Biochemist: A lone phenylalanine follows a run of prolines in our target, a carboxypeptidase regulatory-like domain-containing protein from Blastopirellula.

The target sequence is: MYALAGCSQGQAFKSSVVGKVTLDDQPVPQGSIVLIDQAGKLATSALEPDGGYSLRCSPGSYHIAIAPPPPPDPFAPKSSETKVNVVKIPSKYRDVGTSGLTIDVKEGENTFDVQLAPSPQRK

The starting minibinder, of 87 residues, is: DREDLAEELKDFIEKLIRSSKNGRRRSYLIRNFAYAMYYIRQYKDNPFRGQYVAVLMFRDMFKRLGMFDPYELIDKFYRRLRRLKDL

Here is the predicted structure of the unmutated complex.
Amino acid sequence: MYALAGCSQGQAFKSSVVGKVTLDDQPVPQGSIVLIDQAGKLATSALEPDGGYSLRCSPGSYHIAIAPPPPPDPFAPKSSETKVNVVKIPSKYRDVGTSGLTIDVKEGENTFDVQLAPSPQRK
Amino acid sequence: DREDLAEELKDFIEKLIRSSKNGRRRSYLIRNFAYAMYYIRQYKDNPFRGQYVAVLMFRDMFKRLGMFDPYELIDKFYRRLRRLKDL
Repeated sequence: MYALAGCSQGQAFKSSVVGKVTLDDQPVPQGSIVLIDQAGKLATSALEPDGGYSLRCSPGSYHIAIAPPPPPDPFAPKSSETKVNVVKIPSKYRDVGTSGLTIDVKEGENTFDVQLAPSPQRK
Repeated sequence: DREDLAEELKDFIEKLIRSSKNGRRRSYLIRNFAYAMYYIRQYKDNPFRGQYVAVLMFRDMFKRLGMFDPYELIDKFYRRLRRLKDL
């Protein structure tokens, strides 16, 4: 058995993570969830309209950030596009250093729902 | 040669994020990484287009950051895309 040929190709991620991202109990219908481990390896998934996500990664401990939706693709046909209303994510969640969100990913399937808190009301 | 022509840039972006001490810079890198992966996934039935959009977004990101000469890295990727798509 030659590890270089089989193991490198079979380096498919051994874990999956599925769940939903909500803000104040409402789905976050656009944007991305980003997982970053201690070595800086990244895994990401786009958010579905119901806030759902599904990604694959290696087992380990991850910090989580939520990225806002991308700008419009300049190459897509514009005439057929309808904008989905963007849910405003508090900026603390855009950086792993401030988000306070973590997950321990086990080998196999993992379910993790992310409940974001709204920004504190400023008076 | 590779199906995911953005993989080399992914590794480089991961290194930049790991070494960044500035939270605004780090969140900007994270955001642009997520944008690139989003478009690669959106165009999975046309992987050349998805990777091309991702490379353009990384080029714009590097230019805005003033990190290095974006033409050297992007030109390498562009030549690879040309061989696969006749761009």

How do they meet?

Structural biologist: All structures and binding outcomes here are modelled predictions, not measurements. Binder helix 3 meets that phenylalanine, target Phe75. Helix 2 spans the target's strands and proline loop, and helix 1 lies by target Leu42. We compare each mutant with the reference, the best design so far.

Biochemist: What do the binder replacements p.Ile30Asn, p.Arg31Lys and p.Met37Ala do?

Structural biologist: Predicted binding is far weaker, with no reliable pose. In the reference, these helix 2 residues cover target Val34, Ile36, Ala65, Pro68 and Thr44. Polar asparagine probably suits Ile30's hydrophobic patch poorly, though its effect isn't isolated.

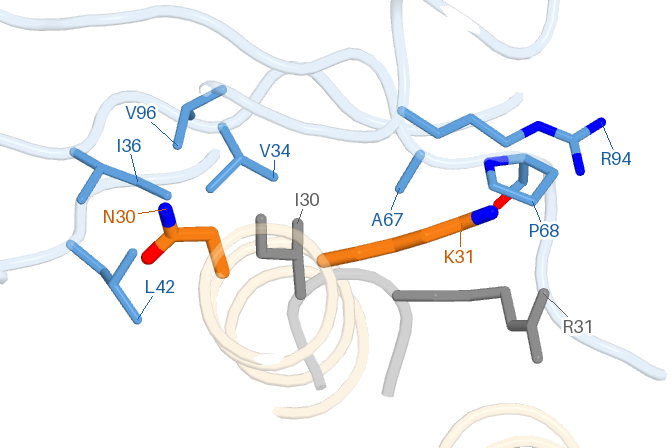
Binder p.Ile30Asn and p.Arg31Lys overlaid on the earlier pose near target Val34, Ile36 and Pro68, with old side chains gray, new ones orange and target residues blue. In every panel, a dashed line is a polar contact in that particular model; the text counts only contacts that most of the models share.

Biochemist: And p.Glu14Asp, p.Ser27Ile and p.Arg49Asp?

Structural biologist: This mutant ranks far lower and cannot be placed confidently. Glu14 pairs with target Lys41, Ser27 touches target Arg94 and Asp95, and Arg49 hydrogen-bonds to target Phe75's backbone. The shorter aspartates may fail to reach.

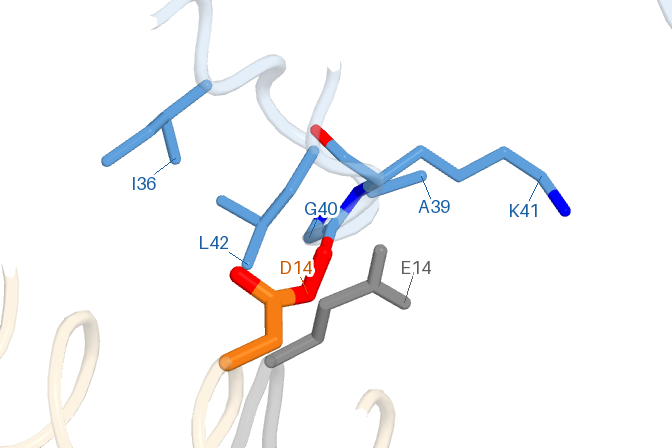
Binder p.Glu14Asp near target Lys41 and Leu42.

Biochemist: What about p.Glu14Lys, p.Arg26Leu and p.Tyr43Gln?

Structural biologist: Expected binding is much weaker, and the pose uncertain. Lys14 could repel target Lys41, leucine cannot keep Arg26's salt bridge to target Asp95, and glutamine may miss Tyr43's hydrogen bond to target Asp73.

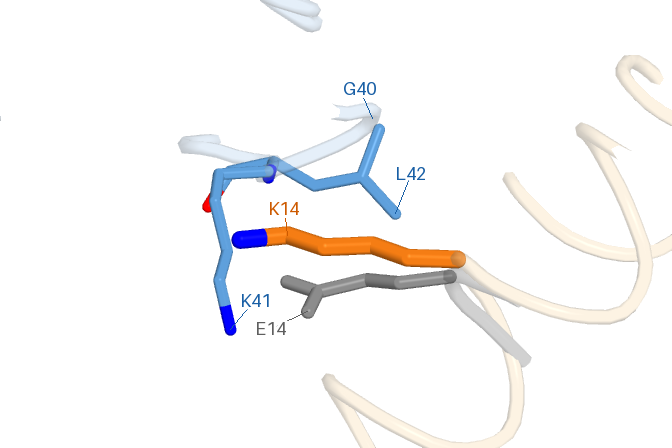
Binder p.Glu14Lys overlaid on the earlier pose, near target Lys41.

Biochemist: How about p.Glu14Gln with p.Ser27Leu?

Structural biologist: It ranks lower. Gln14 hydrogen-bonds to the target backbone at Gly40 instead of Leu42 and forfeits the salt bridge, while Leu27 loses contact with target Asp95. New bonds from Arg41 to target Thr44 apparently don't compensate.

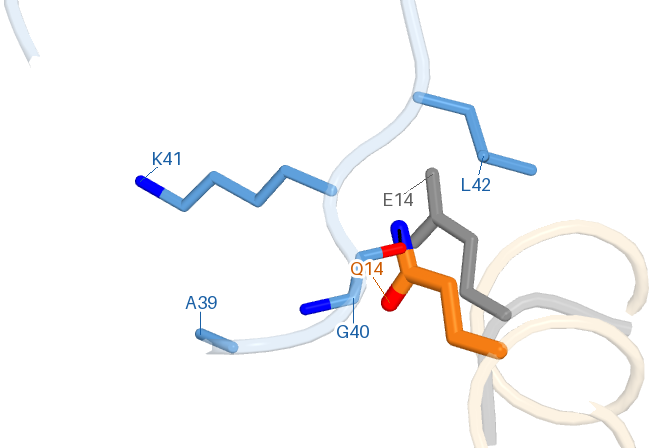
Binder p.Glu14Gln beside target Gly40, Lys41 and Leu42.

Biochemist: And p.Glu14Gly, p.Ala34Leu and p.Leu56Ala?

Structural biologist: Modelled binding weakens. Leu34 sits more fully against the target's strands than alanine does, but Gly14 gives up glutamate's polar bonds, and Ala56 no longer reaches target Phe75. Those losses plausibly outweigh the gain.

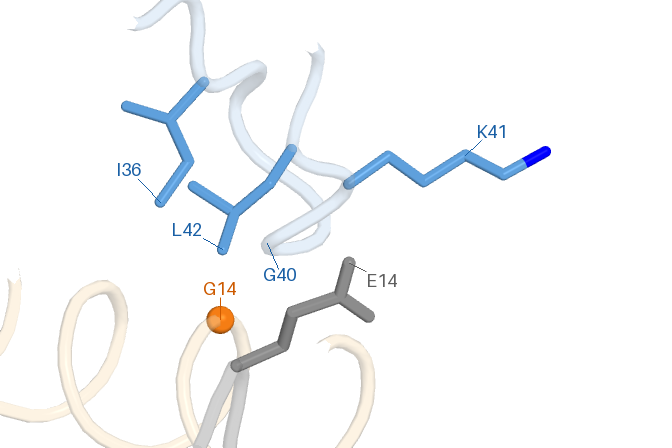
Binder p.Glu14Gly near target Ile36, Lys41 and Leu42.

Biochemist: What happens with p.Ile30Trp, p.Ala34Leu and p.Tyr35Val?

Structural biologist: The mutant ranks much lower, without a trustworthy pose. Tryptophan may crowd target Val34 and Ile36, and valine lacks the ring that Tyr35 lays along target Pro69 to Pro71.

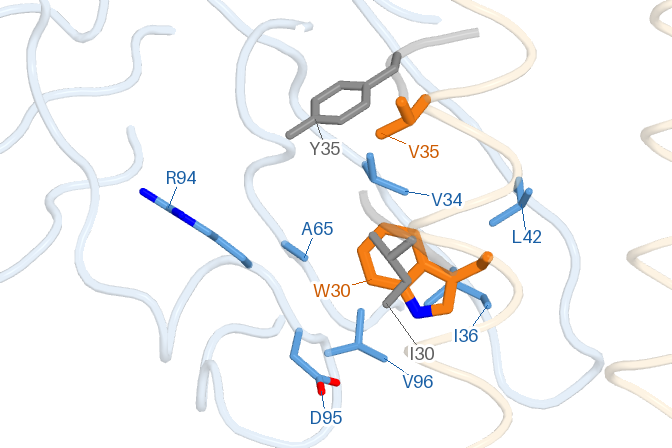
Binder p.Ile30Trp and p.Tyr35Val, with target Val34, Ile36 and Ala65.

Biochemist: And p.Tyr39Asn alone?

Structural biologist: That one replacement makes predicted binding far weaker, leaving no dependable pose. Tyr39, on helix 2, rests against target Pro70 and Asp73 and hydrogen-bonds to the loop's backbone. Aromatic rings stack well on prolines, and asparagine probably lacks both the surface and the reach.

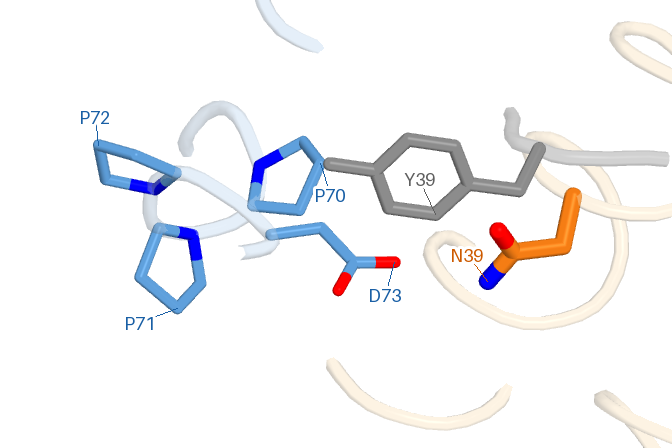
Binder p.Tyr39Asn beside target Pro70 through Asp73.

Biochemist: What does p.Gln42Lys do?

Structural biologist: It ranks higher and becomes the reference. Neither side chain steadily touches the target from helix 2, so the cause is unclear. Contacts shift elsewhere: Ile17 reaches target Ile36 and Ser27 hydrogen-bonds to target Asp95, while Ile30 leaves target Ala65.

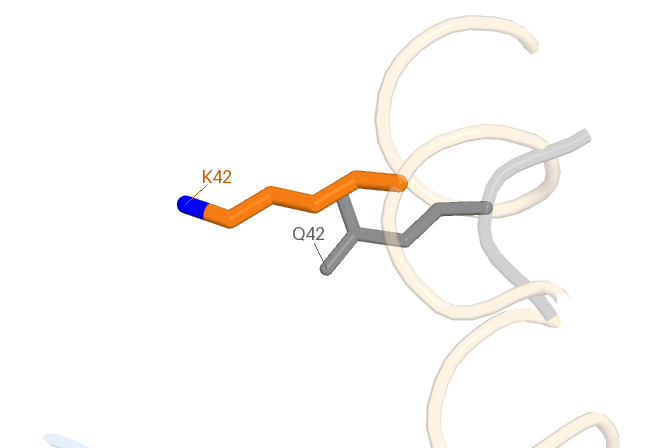
Binder p.Gln42Lys, with no target residue close enough to draw.

Biochemist: With Lys42 carried forward, what about p.Arg26Gln, p.Ser27Trp and p.Tyr39Val?

Structural biologist: Computed binding is far weaker, and placement is unreliable. Arg26 only grazes the target in this reference, so likelier causes are tryptophan's bulk beside target Asp95 and the loss of Tyr39's loop bonds.

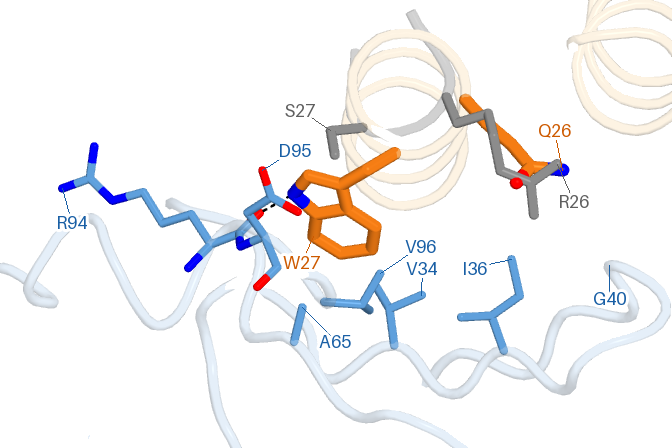
Binder p.Ser27Trp and p.Arg26Gln near target Ile36, Arg94 and Asp95.

Biochemist: And p.Arg26Leu, p.Tyr39Leu and p.Met57Glu?

Structural biologist: It ranks far lower, with the pose unresolved. Leucine cannot make Tyr39's hydrogen bonds, and glutamate puts a possibly unwelcome charge where Met57 meets target Pro71.

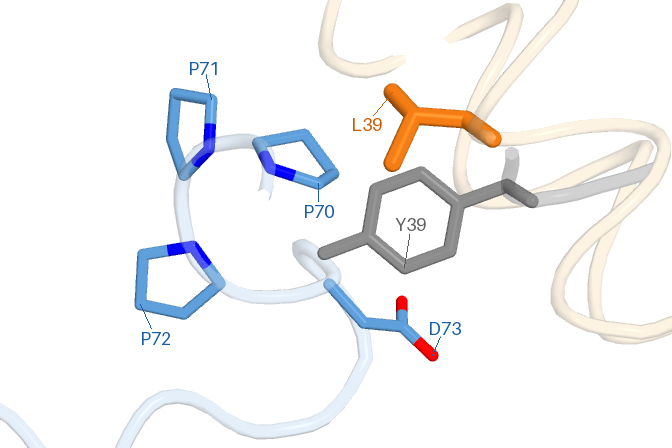
Binder p.Tyr39Leu overlaid on the earlier pose, near target Pro70 through Asp73.

Biochemist: How do p.Tyr39Asn, p.Arg41Phe and p.Tyr43Phe fare?

Structural biologist: Much weaker binding is predicted, with no settled pose. Asn39 could suffice, given its effect alone, but the phenylalanines also remove groups that hydrogen-bond to target Thr44 and Asp73.

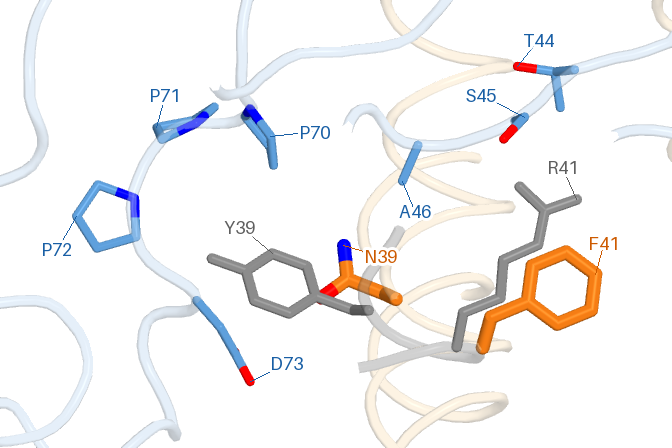
Binder p.Tyr39Asn and p.Arg41Phe near target Thr44, Pro70 and Asp73.

Biochemist: And p.Arg41Glu with p.Tyr52Ile?

Structural biologist: The ranking is essentially unchanged, so the reference stays. Glu41 loses arginine's bond to target Thr44's backbone, while Ile52 keeps tyrosine's contact with target Phe75. That bond seems dispensable here.

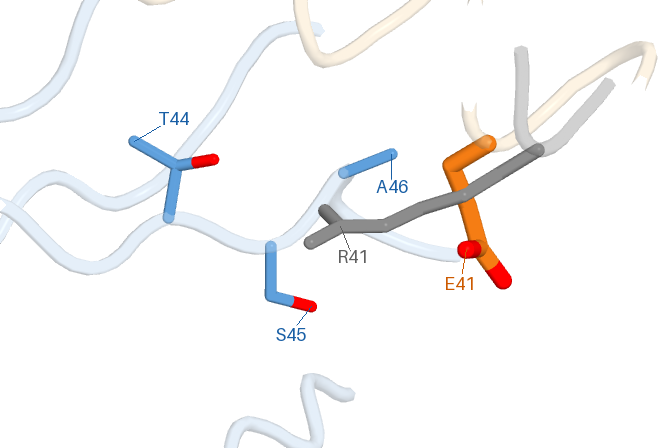
Binder p.Arg41Glu beside target Thr44 through Ala46.

Biochemist: What about p.Glu14Leu, p.Arg18Asp and p.Tyr52Phe?

Structural biologist: This one ranks far lower. Leu14 touches target Leu42 without bonding to its backbone, and Asp18 loses arginine's contact with target Ala39. Phe52 still meets target Phe75, so I suspect the helix 1 replacements.

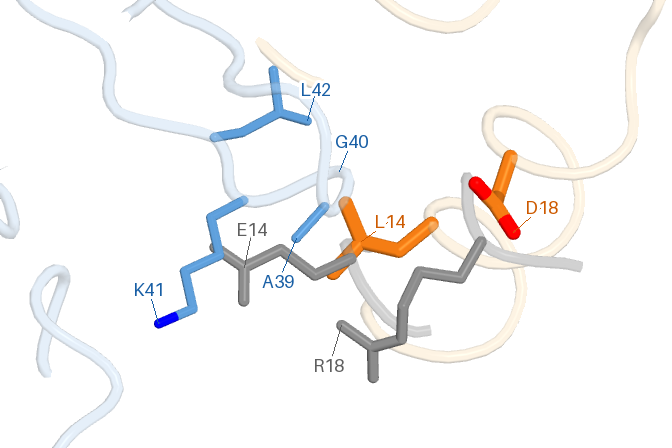
Binder p.Glu14Leu and p.Arg18Asp near target Ala39 through Leu42.

Biochemist: And p.Leu16Ile, p.Tyr35Asp and p.Tyr39His?

Structural biologist: Predicted binding weakens sharply, and no credible pose emerges. Leu16 has no lasting target contact, so removing both tyrosines from along the prolines is the likelier cause.

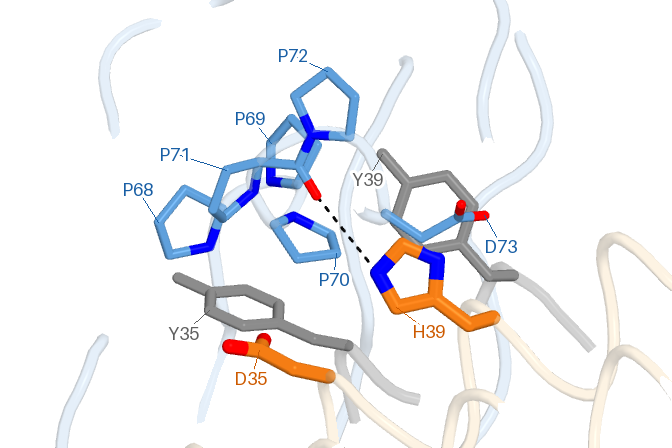
Binder p.Tyr39His and p.Tyr35Asp along target Pro68 through Asp73.

Biochemist: What comes of p.Phe33Tyr, p.Gly50Ile and p.Phe58Met?

Structural biologist: Predicted binding is stronger, and all three join the reference. Tyr33 covers target Leu42 and Thr44 as phenylalanine does; positions 50 and 58, in helix 3, stay off the target. Lys42 gains a salt bridge to target Asp73 and Tyr43 reaches target Phe75, though Glu14 loses its backbone bond. No single replacement can take the credit.

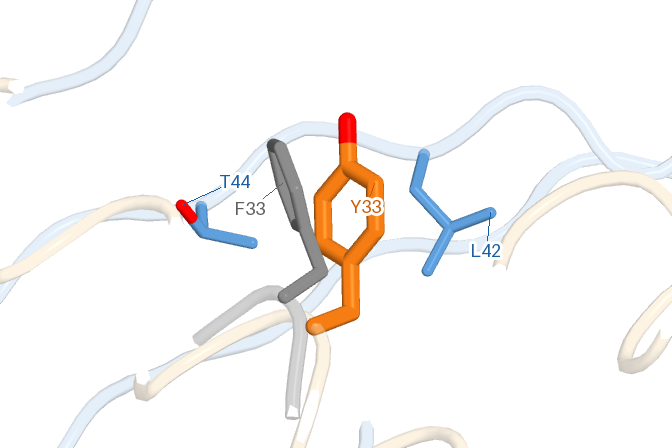
Binder p.Phe33Tyr beside target Leu42 and Thr44.

Biochemist: And p.Arg18Asn with p.Lys85Glu?

Structural biologist: The pair ranks lower. Asn18 bonds to the backbone of target Gly40, a residue arginine only brushes. On helix 4, however, Glu85 loses lysine's bond to target Pro74's backbone and most contact with target Phe75, which may cost more.

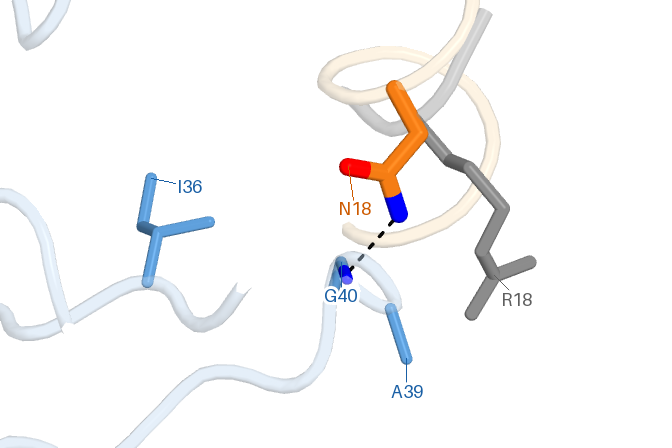
Binder p.Arg18Asn near target Ala39 and Gly40.

Biochemist: How about p.Asp1Ser, p.Arg41Glu and p.Tyr43Asp?

Structural biologist: Modelled binding is far weaker, and the pose shifts. Position 1 stays off the target, Glu41 trades target Thr44 for Ser45 and Ala46, and Asp43 loses tyrosine's hold on target Asp73 and Phe75. Since an earlier mutant tolerates Glu41, I suspect Asp43, perhaps repelled by target Asp73.

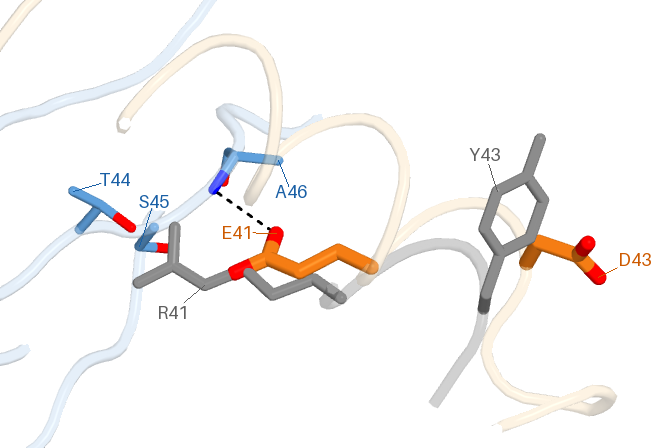
Binder p.Arg41Glu and p.Tyr43Asp with target Thr44 through Ala46, the old binder overlaid on the new pose.

Biochemist: And p.Arg26Lys with p.Tyr38His?

Structural biologist: It ranks much lower. Lys26 keeps the charge yet loses the salt bridge to target Asp95. His38 retains target Pro70 but not Ala46, and Tyr39 loses a backbone bond. Reach may matter at both replaced positions.

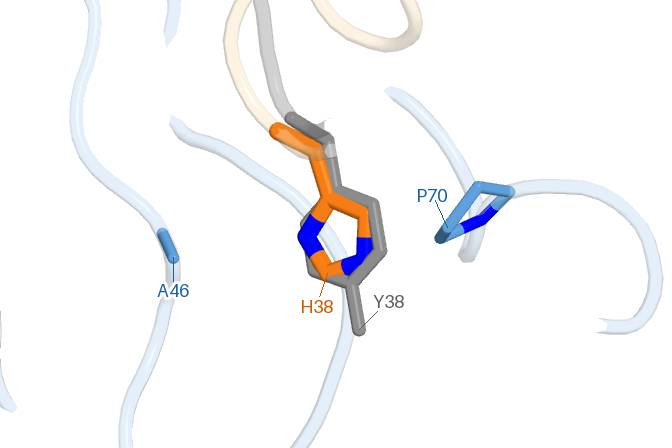
Binder p.Tyr38His near target Ala46 and Pro70.

Biochemist: What about p.Val55Ala with p.Ile74Met?

Structural biologist: This mutant ranks higher and becomes the reference. These positions, in helices 3 and 4, make no stable target contact before or after. Contacts don't explain the gain; altered packing within the binder might.

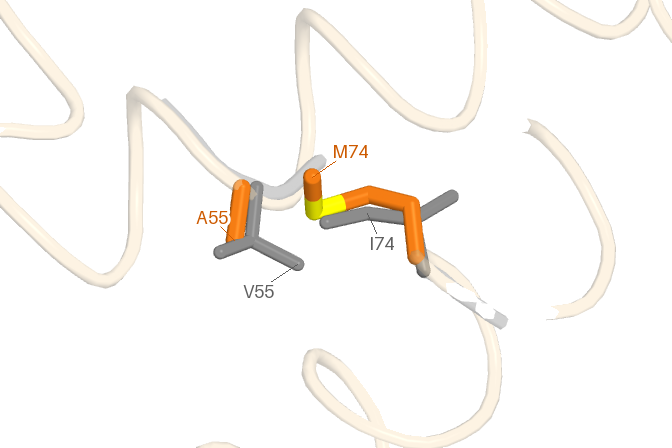
Binder p.Val55Ala and p.Ile74Met, with no target residue close enough to draw.

Biochemist: Which design is best overall?

Structural biologist: That one, carrying p.Phe33Tyr, p.Gln42Lys, p.Gly50Ile, p.Val55Ala, p.Phe58Met and p.Ile74Met. It ranks far higher than the start, with a confidently predicted interface.

Its sequence is: DREDLAEELKDFIEKLIRSSKNGRRRSYLIRNYAYAMYYIRKYKDNPFRIQYVAALMMRDMFKRLGMFDPYELMDKFYRRLRRLKDL

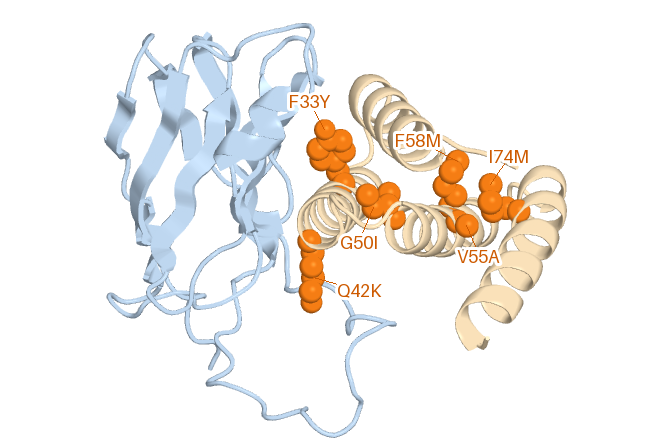
The final complex, with the target pale blue, the binder pale orange and side chains differing from the start as orange spheres.

Biochemist: So what does this target want from a binder?

Structural biologist: The predictions favor tyrosines at binder positions 35, 38, 39 and 43, offering rings and hydrogen bonds to the proline loop, though only Tyr39 is tested alone. They favor a medium hydrophobic residue at 30 against target Val34 and Ile36, an aromatic at 33 over target Leu42, and nonpolar surface at 52 beside target Phe75. Binder Arg26 and Lys42 complement target Asp95 and Asp73, while binder Glu14 and Lys85 seem worth keeping.

Every improved mutant includes replacements at positions initially off the target, so those deserve exploring. The predictions argue against shrinking the loop-facing tyrosines and, judging from combined replacements, against bulky residues at 27 or 30 and new acidic residues facing the proline loop.